Designing a minibinder for an Aneurinibacillus spore coat protein

The starting design is a 63-residue minibinder whose two helices lie against a largely helical surface of a spore coat protein from Aneurinibacillus. Every structure here, and every gain, loss or tie in binding, is a computational estimate rather than a measurement.

Target sequence: MPVTDKQIAEELLAHEKMMVMAYAQTITETSCPELSQGFQQLLNHSIQNVAEVAQVMTASGWTAPRYALPDEIGQVATQASQANRNLQQVVTAWQAAEASSAHTEAKQQAGQ

Starting binder: MPPKSARNEILEAIIEVFEEQMEELKELLKEFEDDPEMQKILEIMLKGYQKKFREVKKLKKKI

Structure prediction before any mutation:
Amino acid sequence: MPVTDKQIAEELLAHEKMMVMAYAQTITETSCPELSQGFQQLLNHSIQNVAEVAQVMTASGWTAPRYALPDEIGQVATQASQANRNLQQVVTAWQAAEASSAHTEAKQQAGQ
Amino acid sequence: MPPKSARNEILEAIIEVFEEQMEELKELLKEFEDDPEMQKILEIMLKGYQKKFREVKKLKKKI
Repeated sequence: MPVTDKQIAEELLAHEKMMVMAYAQTITETSCPELSQGFQQLLNHSIQNVAEVAQVMTASGWTAPRYALPDEIGQVATQASQANRNLQQVVTAWQAAEASSAHTEAKQQAGQ
Repeated sequence: MPPKSARNEILEAIIEVFEEQMEELKELLKEFEDDPEMQKILEIMLKGYQKKFREVKKLKKKI
């Protein structure tokens, strides 16, 4: 079945909404002020993208279908999962590096 | 605060994710060149990723 332009737009919108959730998770979990502030800017840009895309979809009459074809649902889920997983891996690595730095500092304070 | 080399690697990975997304959006712009609604949506998304790309590069310089 061919994928419609509407269904591609819905996939892009869903992907951006998932990115917003990932940024919010990072903001609430990091102790690094610069990382938190940077991700707040990413969050703001993605929220604006969602709002603007939704306005175009509404103006185009593309807001109605809740169901895509099964193959297209799979494509949205796969693409969104991969992008989210990539970002989560990066955030997890950052958090591990923060924890390692804190552990090293505590070890030095405890002495020899 | 993570060591500078680890911070740079993490932020470079994010930059690569955004570069890949921008390339995909440019390919979609070519694919849907005769679809004015898709062009609007794709341009919004591409501009948004360009802004995010600049923000991550700025963050990398701060850190």

The binder's second helix supplies much of the interface, running from target Trp62 to target Leu35. Along it, binder Lys52 forms a salt bridge with target Glu16. Each variant is built from and compared with the best design so far, called the reference.

Binder Ile63, the last residue, rests against target Glu34 and Trp94. Can I order I63A without worrying about losing binding? No, predicted binding drops sharply. No reliable pose emerges, perhaps because alanine offers too little nonpolar surface to hold this end down.

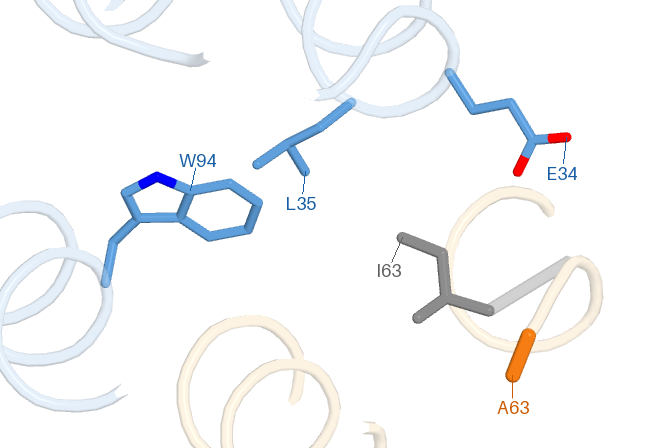
I63A near target Glu34, Leu35 and Trp94, with the old side chain gray, the new one orange and target residues blue. Throughout, dashed lines are the polar contacts of just the one model drawn; only those that persist from model to model count as bonds in the text.

Binder Phe32 touches target Asp5 and Ile8, while Gly48 grazes target Asn49. Does F32Y+G48E do anything to binding at all? Yes, it greatly weakens predicted binding. The binder's placement becomes uncertain, so contacts cannot show which substitution is responsible.

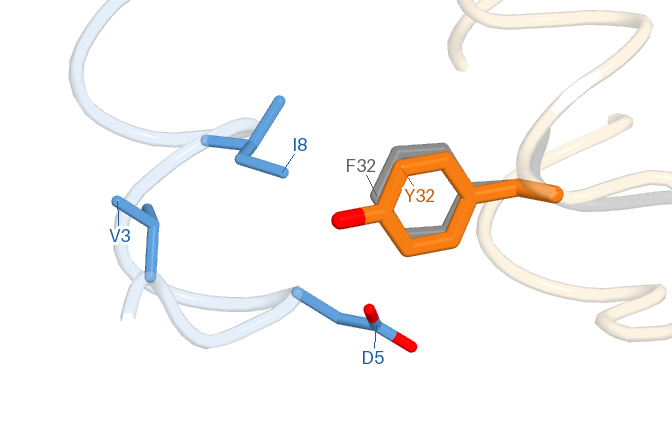
F32Y beside target Val3, Asp5 and Ile8.

Binder Arg7 lies against target Trp94, and Val56 against target Leu42. What's the binding verdict on R7Y+V56Y? Unfavorable: much weaker computed binding, with no dependable pose. A ring may be too bulky in place of valine, though neither substitution is tested alone.

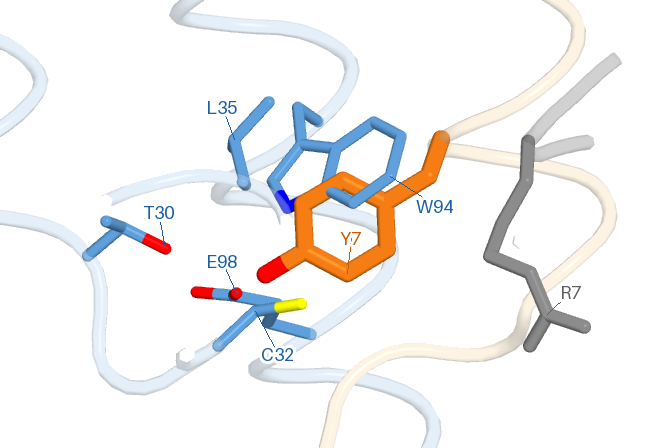
R7Y laid onto the earlier pose, near target Leu35, Trp94 and Glu98.

Binder Ile10 contacts target Val90, Ala93 and Trp94. Binder Lys52, besides its salt bridge, hydrogen-bonds to target Tyr23 and Ser46. Is I10L+K52Q tolerated without loss of affinity? No, predicted affinity falls steeply, and no convincing pose remains. Neutral glutamine cannot keep the salt bridge, a plausible cost, although I10L may contribute.

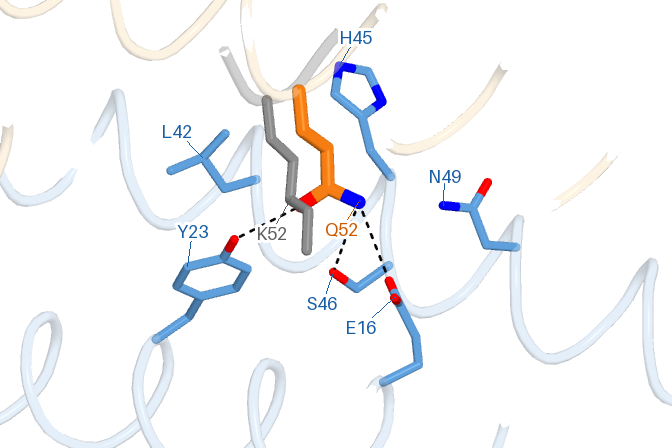
K52Q among target Glu16, Tyr23 and Ser46.

Binder Met38 touches target Asp5, Ile8 and Trp62, and binder Ile41 touches target Val53, Val56 and Trp62. Does M38L+I41V bind more tightly or more loosely than the reference? More tightly, by prediction, and it becomes the reference. Both new residues trade target Trp62 for Ala9, suggesting that shorter side chains fit better here, even though binder Tyr49 loses its hydrogen bond to target Glu16.

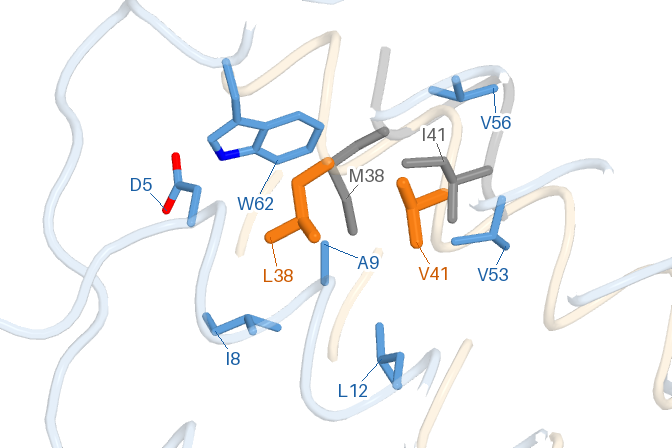
M38L+I41V with target Ile8, Ala9, Val53, Val56 and Trp62.

Binder Glu37 meets target Ser60 and Trp62, and binder Ile44 meets target Glu52 and Val53. Can I order E37R+I44P without sacrificing binding? Yes, binding is expected to hold about steady, and the reference stays. However, the pose changes and neither new residue keeps a stable contact, so the tie does not show that proline suits the original arrangement.

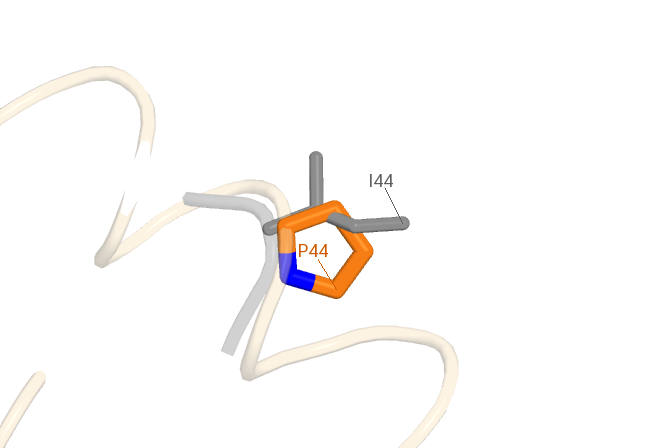
I44P, with the old binder laid onto the new pose and no target residue close enough to draw.

Binder Glu37 still sits by target Ser60 and Trp62, and binder Glu55 by target Gln41. Does E37D+E55L affect binding? Yes, it weakens modelled binding. Asp37 hydrogen-bonds to target Ser60 and Leu55 reaches target Gly38, Gln41 and Leu42, while binder Lys52 stops packing against target Tyr23. These mixed changes do not clearly explain the loss.

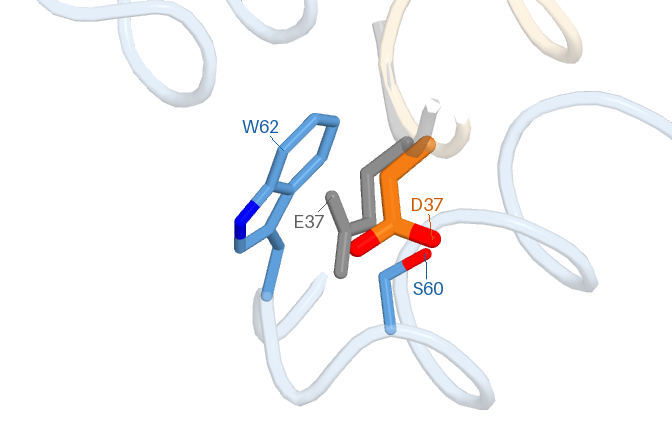
E37D beside target Ser60 and Trp62.

Binder Ile44 covers target Glu52 and Val53, and binder Ile63 adjoins target Glu34 and Trp94. What's the verdict on I44A+I63E? Unfavorable: far weaker predicted binding, without a trustworthy pose. Both substitutions remove nonpolar surface, and Glu63 might also repel target Glu34.

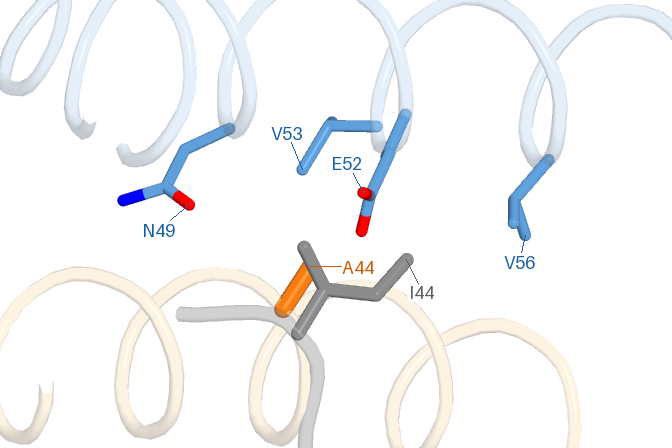
I44A laid onto the earlier pose, near target Asn49, Glu52, Val53 and Val56.

Binder Tyr49 brushes target His15, Glu16 and Met19, while binder Lys52 bonds with target Glu16, Tyr23 and Ser46. Is Y49F+K52R tolerated without loss of affinity? No, much of the computed affinity is lost. Arg52 keeps those bonds and Phe49 remains in light contact, although binder Phe18 leaves target Leu42. The contacts hardly account for so large a drop.

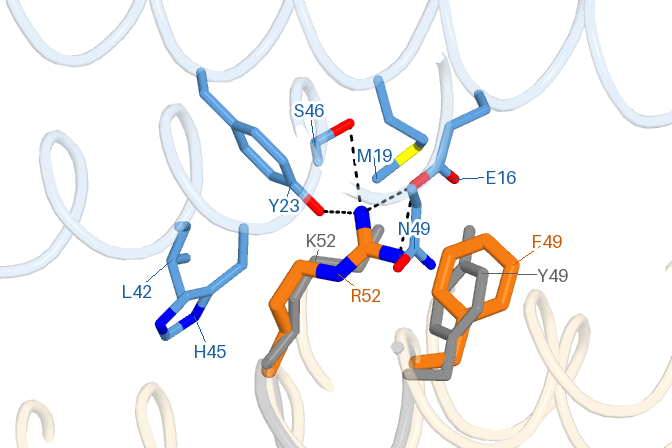
Y49F+K52R among target Glu16, Met19, Tyr23 and Ser46.

Binder Pro2 nestles against target Trp94, Ala97 and Glu98, and binder Ile63 against target Glu34 and Trp94. Would P2T+I63V bind more tightly or more loosely than the reference? More loosely, the prediction says. Val63 keeps both neighbors while Thr2 has no lasting contact, which points tentatively to the missing proline.

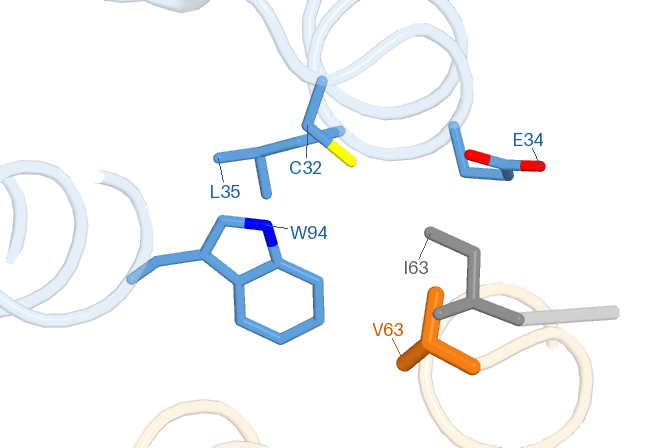
I63V near target Cys32, Glu34, Leu35 and Trp94.

Binder Ala13 only skims target Val90. Can I order A13D without worrying about binding? Yes, binding is expected to improve, and this variant becomes the reference. Asp13 makes no consistent target contact, while binder Leu25 now meets target Leu12. Any benefit is probably indirect.

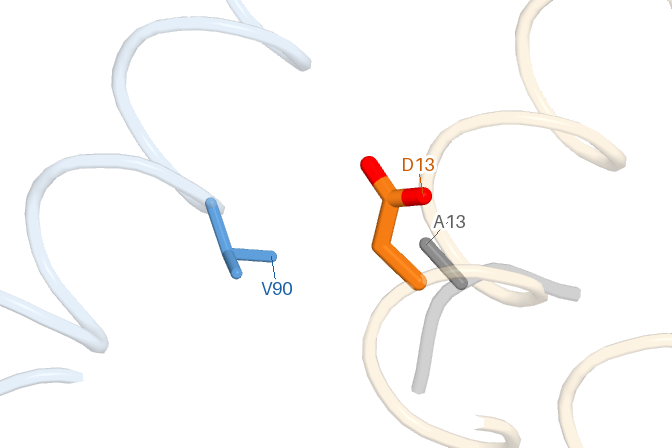
A13D with target Val90.

Binder Phe18 leans on target Leu42, and binder Leu59 on target Glu34, Leu35, Gly38 and Phe39. Does F18P+L59H do anything to binding? Yes, it severely weakens predicted binding. Pro18 holds no stable contact, His59 keeps only target Gly38, and binder Lys52 loses its hydrogen bond to target Tyr23. Lost nonpolar packing is a likely cause, and proline may also distort the first helix.

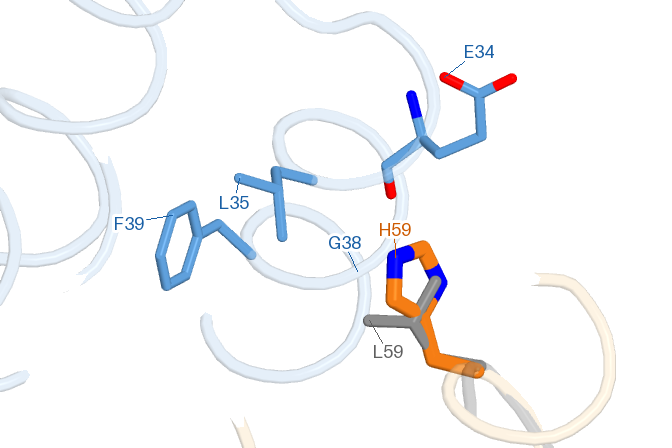
L59H with target Glu34, Leu35, Gly38 and Phe39.

Binder Val41 sits among target Ala9, Val53 and Val56. What's the binding verdict on the reversal V41I? Unfavorable: weaker predicted binding. Isoleucine adds target Trp62 and binder Glu24 hydrogen-bonds to target Gln79, but binder Leu25 loses target Leu12. This single substitution supports valine here, perhaps because extra bulk shifts the neighboring packing.

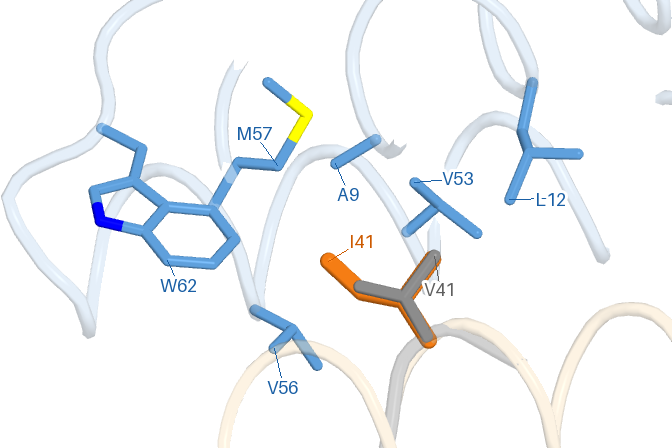
V41I among target Ala9, Val53, Val56 and Trp62.

Binder Arg7 touches target Trp94, and binder Glu37 touches target Ser60 and Trp62. Is R7N+E37T tolerated without loss of affinity? Yes, and computed affinity even improves, making this the reference. Thr37 hydrogen-bonds to target Ser60 and keeps Trp62, while Asn7 moves to target Leu35. Binder Ile10, Leu11 and Ile14 now meet target Phe39, Leu35 and Tyr23 respectively, as binder Pro2 leaves target Trp94 and Ala97. This repacking of the first helix may explain the gain, but neither substitution can take the credit alone.

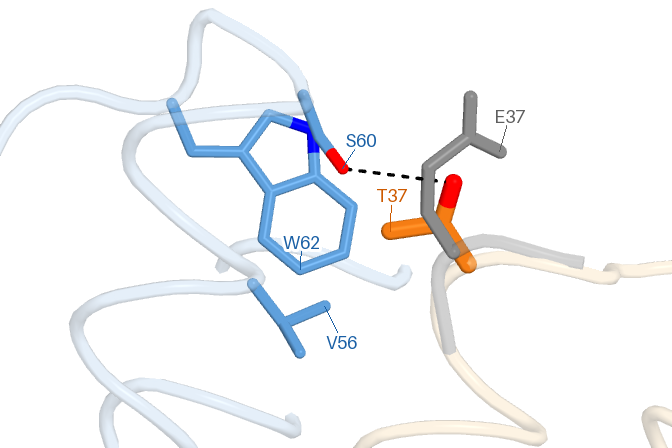
E37T beside target Val56, Ser60 and Trp62.

Binder Ile63 now lies against target Cys32, Glu34 and Leu35. Does I63V alone bind more tightly or more loosely than the reference? Neither; it is predicted to bind about as well, so isoleucine stays. Val63 only grazes target Cys32 and Glu34, but binder Leu59 gains target Gly38, which may compensate.

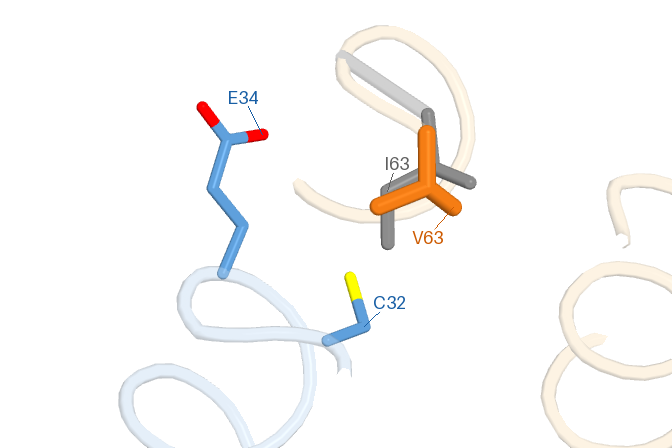
I63V near target Cys32 and Glu34, with the old binder laid onto the new pose.

Binder Asn7 contacts target Leu35, and binder Gln21 contacts target His15. Can I order N7W+Q21Y without losing binding? Yes, modelled binding holds steady, and the reference is unchanged. Trp7 reaches target Thr26, Leu35 and Phe39, and Tyr21 reaches target Leu12 and His15. Binder Ile10, Leu11 and Ile14 lose their newly gained partners, so the rings seem to exchange one set of contacts for another.

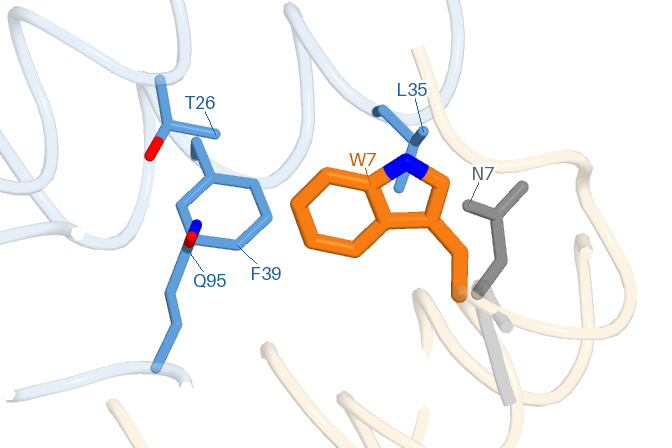
N7W near target Thr26, Leu35 and Phe39, with the old binder laid onto the new pose.

Binder Ile63 still adjoins target Cys32, Glu34 and Leu35. Does I63P change binding at all? Yes, it weakens predicted binding. Pro63 finds no steady partner, and binder Leu59 gives up target Glu34 and Leu35 while gaining Gly38. Proline probably cannot anchor this end as isoleucine does.

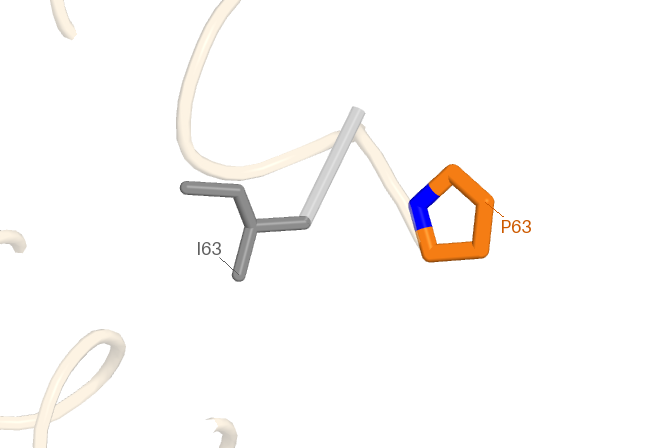
I63P, with the old binder laid onto the new pose and no target residue near enough to draw.

The best design overall carries R7N+A13D+E37T+M38L+I41V. It is predicted to bind far better than the start, with a confidently modelled interface.

Final binder: MPPKSANNEILEDIIEVFEEQMEELKELLKEFEDDPTLQKVLEIMLKGYQKKFREVKKLKKKI

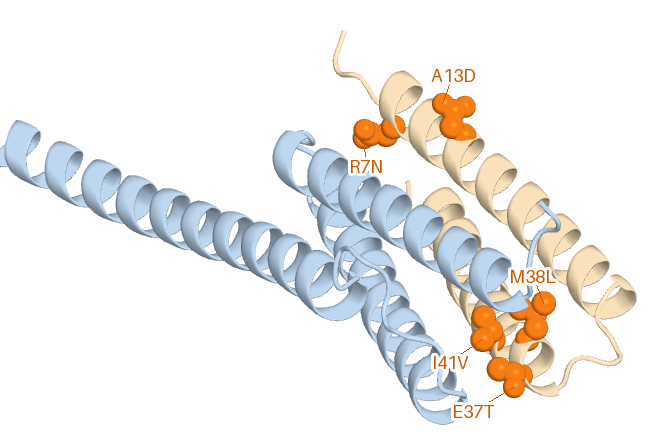
The final complex, with the target pale blue, the binder pale orange and the side chains that differ from the start as orange spheres.

The predictions favor a binder with nonpolar packing around a polar center. At one end, binder Phe32 and Leu38 cover target Ile8, while binder Val41 and Ile44 cover target Val53, with valine preferred to isoleucine at position 41. Nearby, the small polar Thr37 of the binder hydrogen-bonds to target Ser60. In the center, binder Tyr49 and Lys52 offer target Glu16 a hydrogen bond and a positive charge. Beyond them, binder Ile10, Leu11, Ile14, Phe18, Val56 and Leu59 supply nonpolar surface for target Tyr23, Leu35, Phe39 and Leu42. Binder position 63 does best with a branched nonpolar residue, isoleucine or valine, and aspartate is favored at position 13 despite lacking a steady contact.

The predictions argue against alanine or proline at binder position 63. They also advise caution with replacing binder Lys52, enlarging Gly48 or Val56, or removing Phe18 or Leu59, although those losses all come from paired substitutions. Added contacts alone are a poor guide, since larger side chains can gain neighbors without improving predicted binding.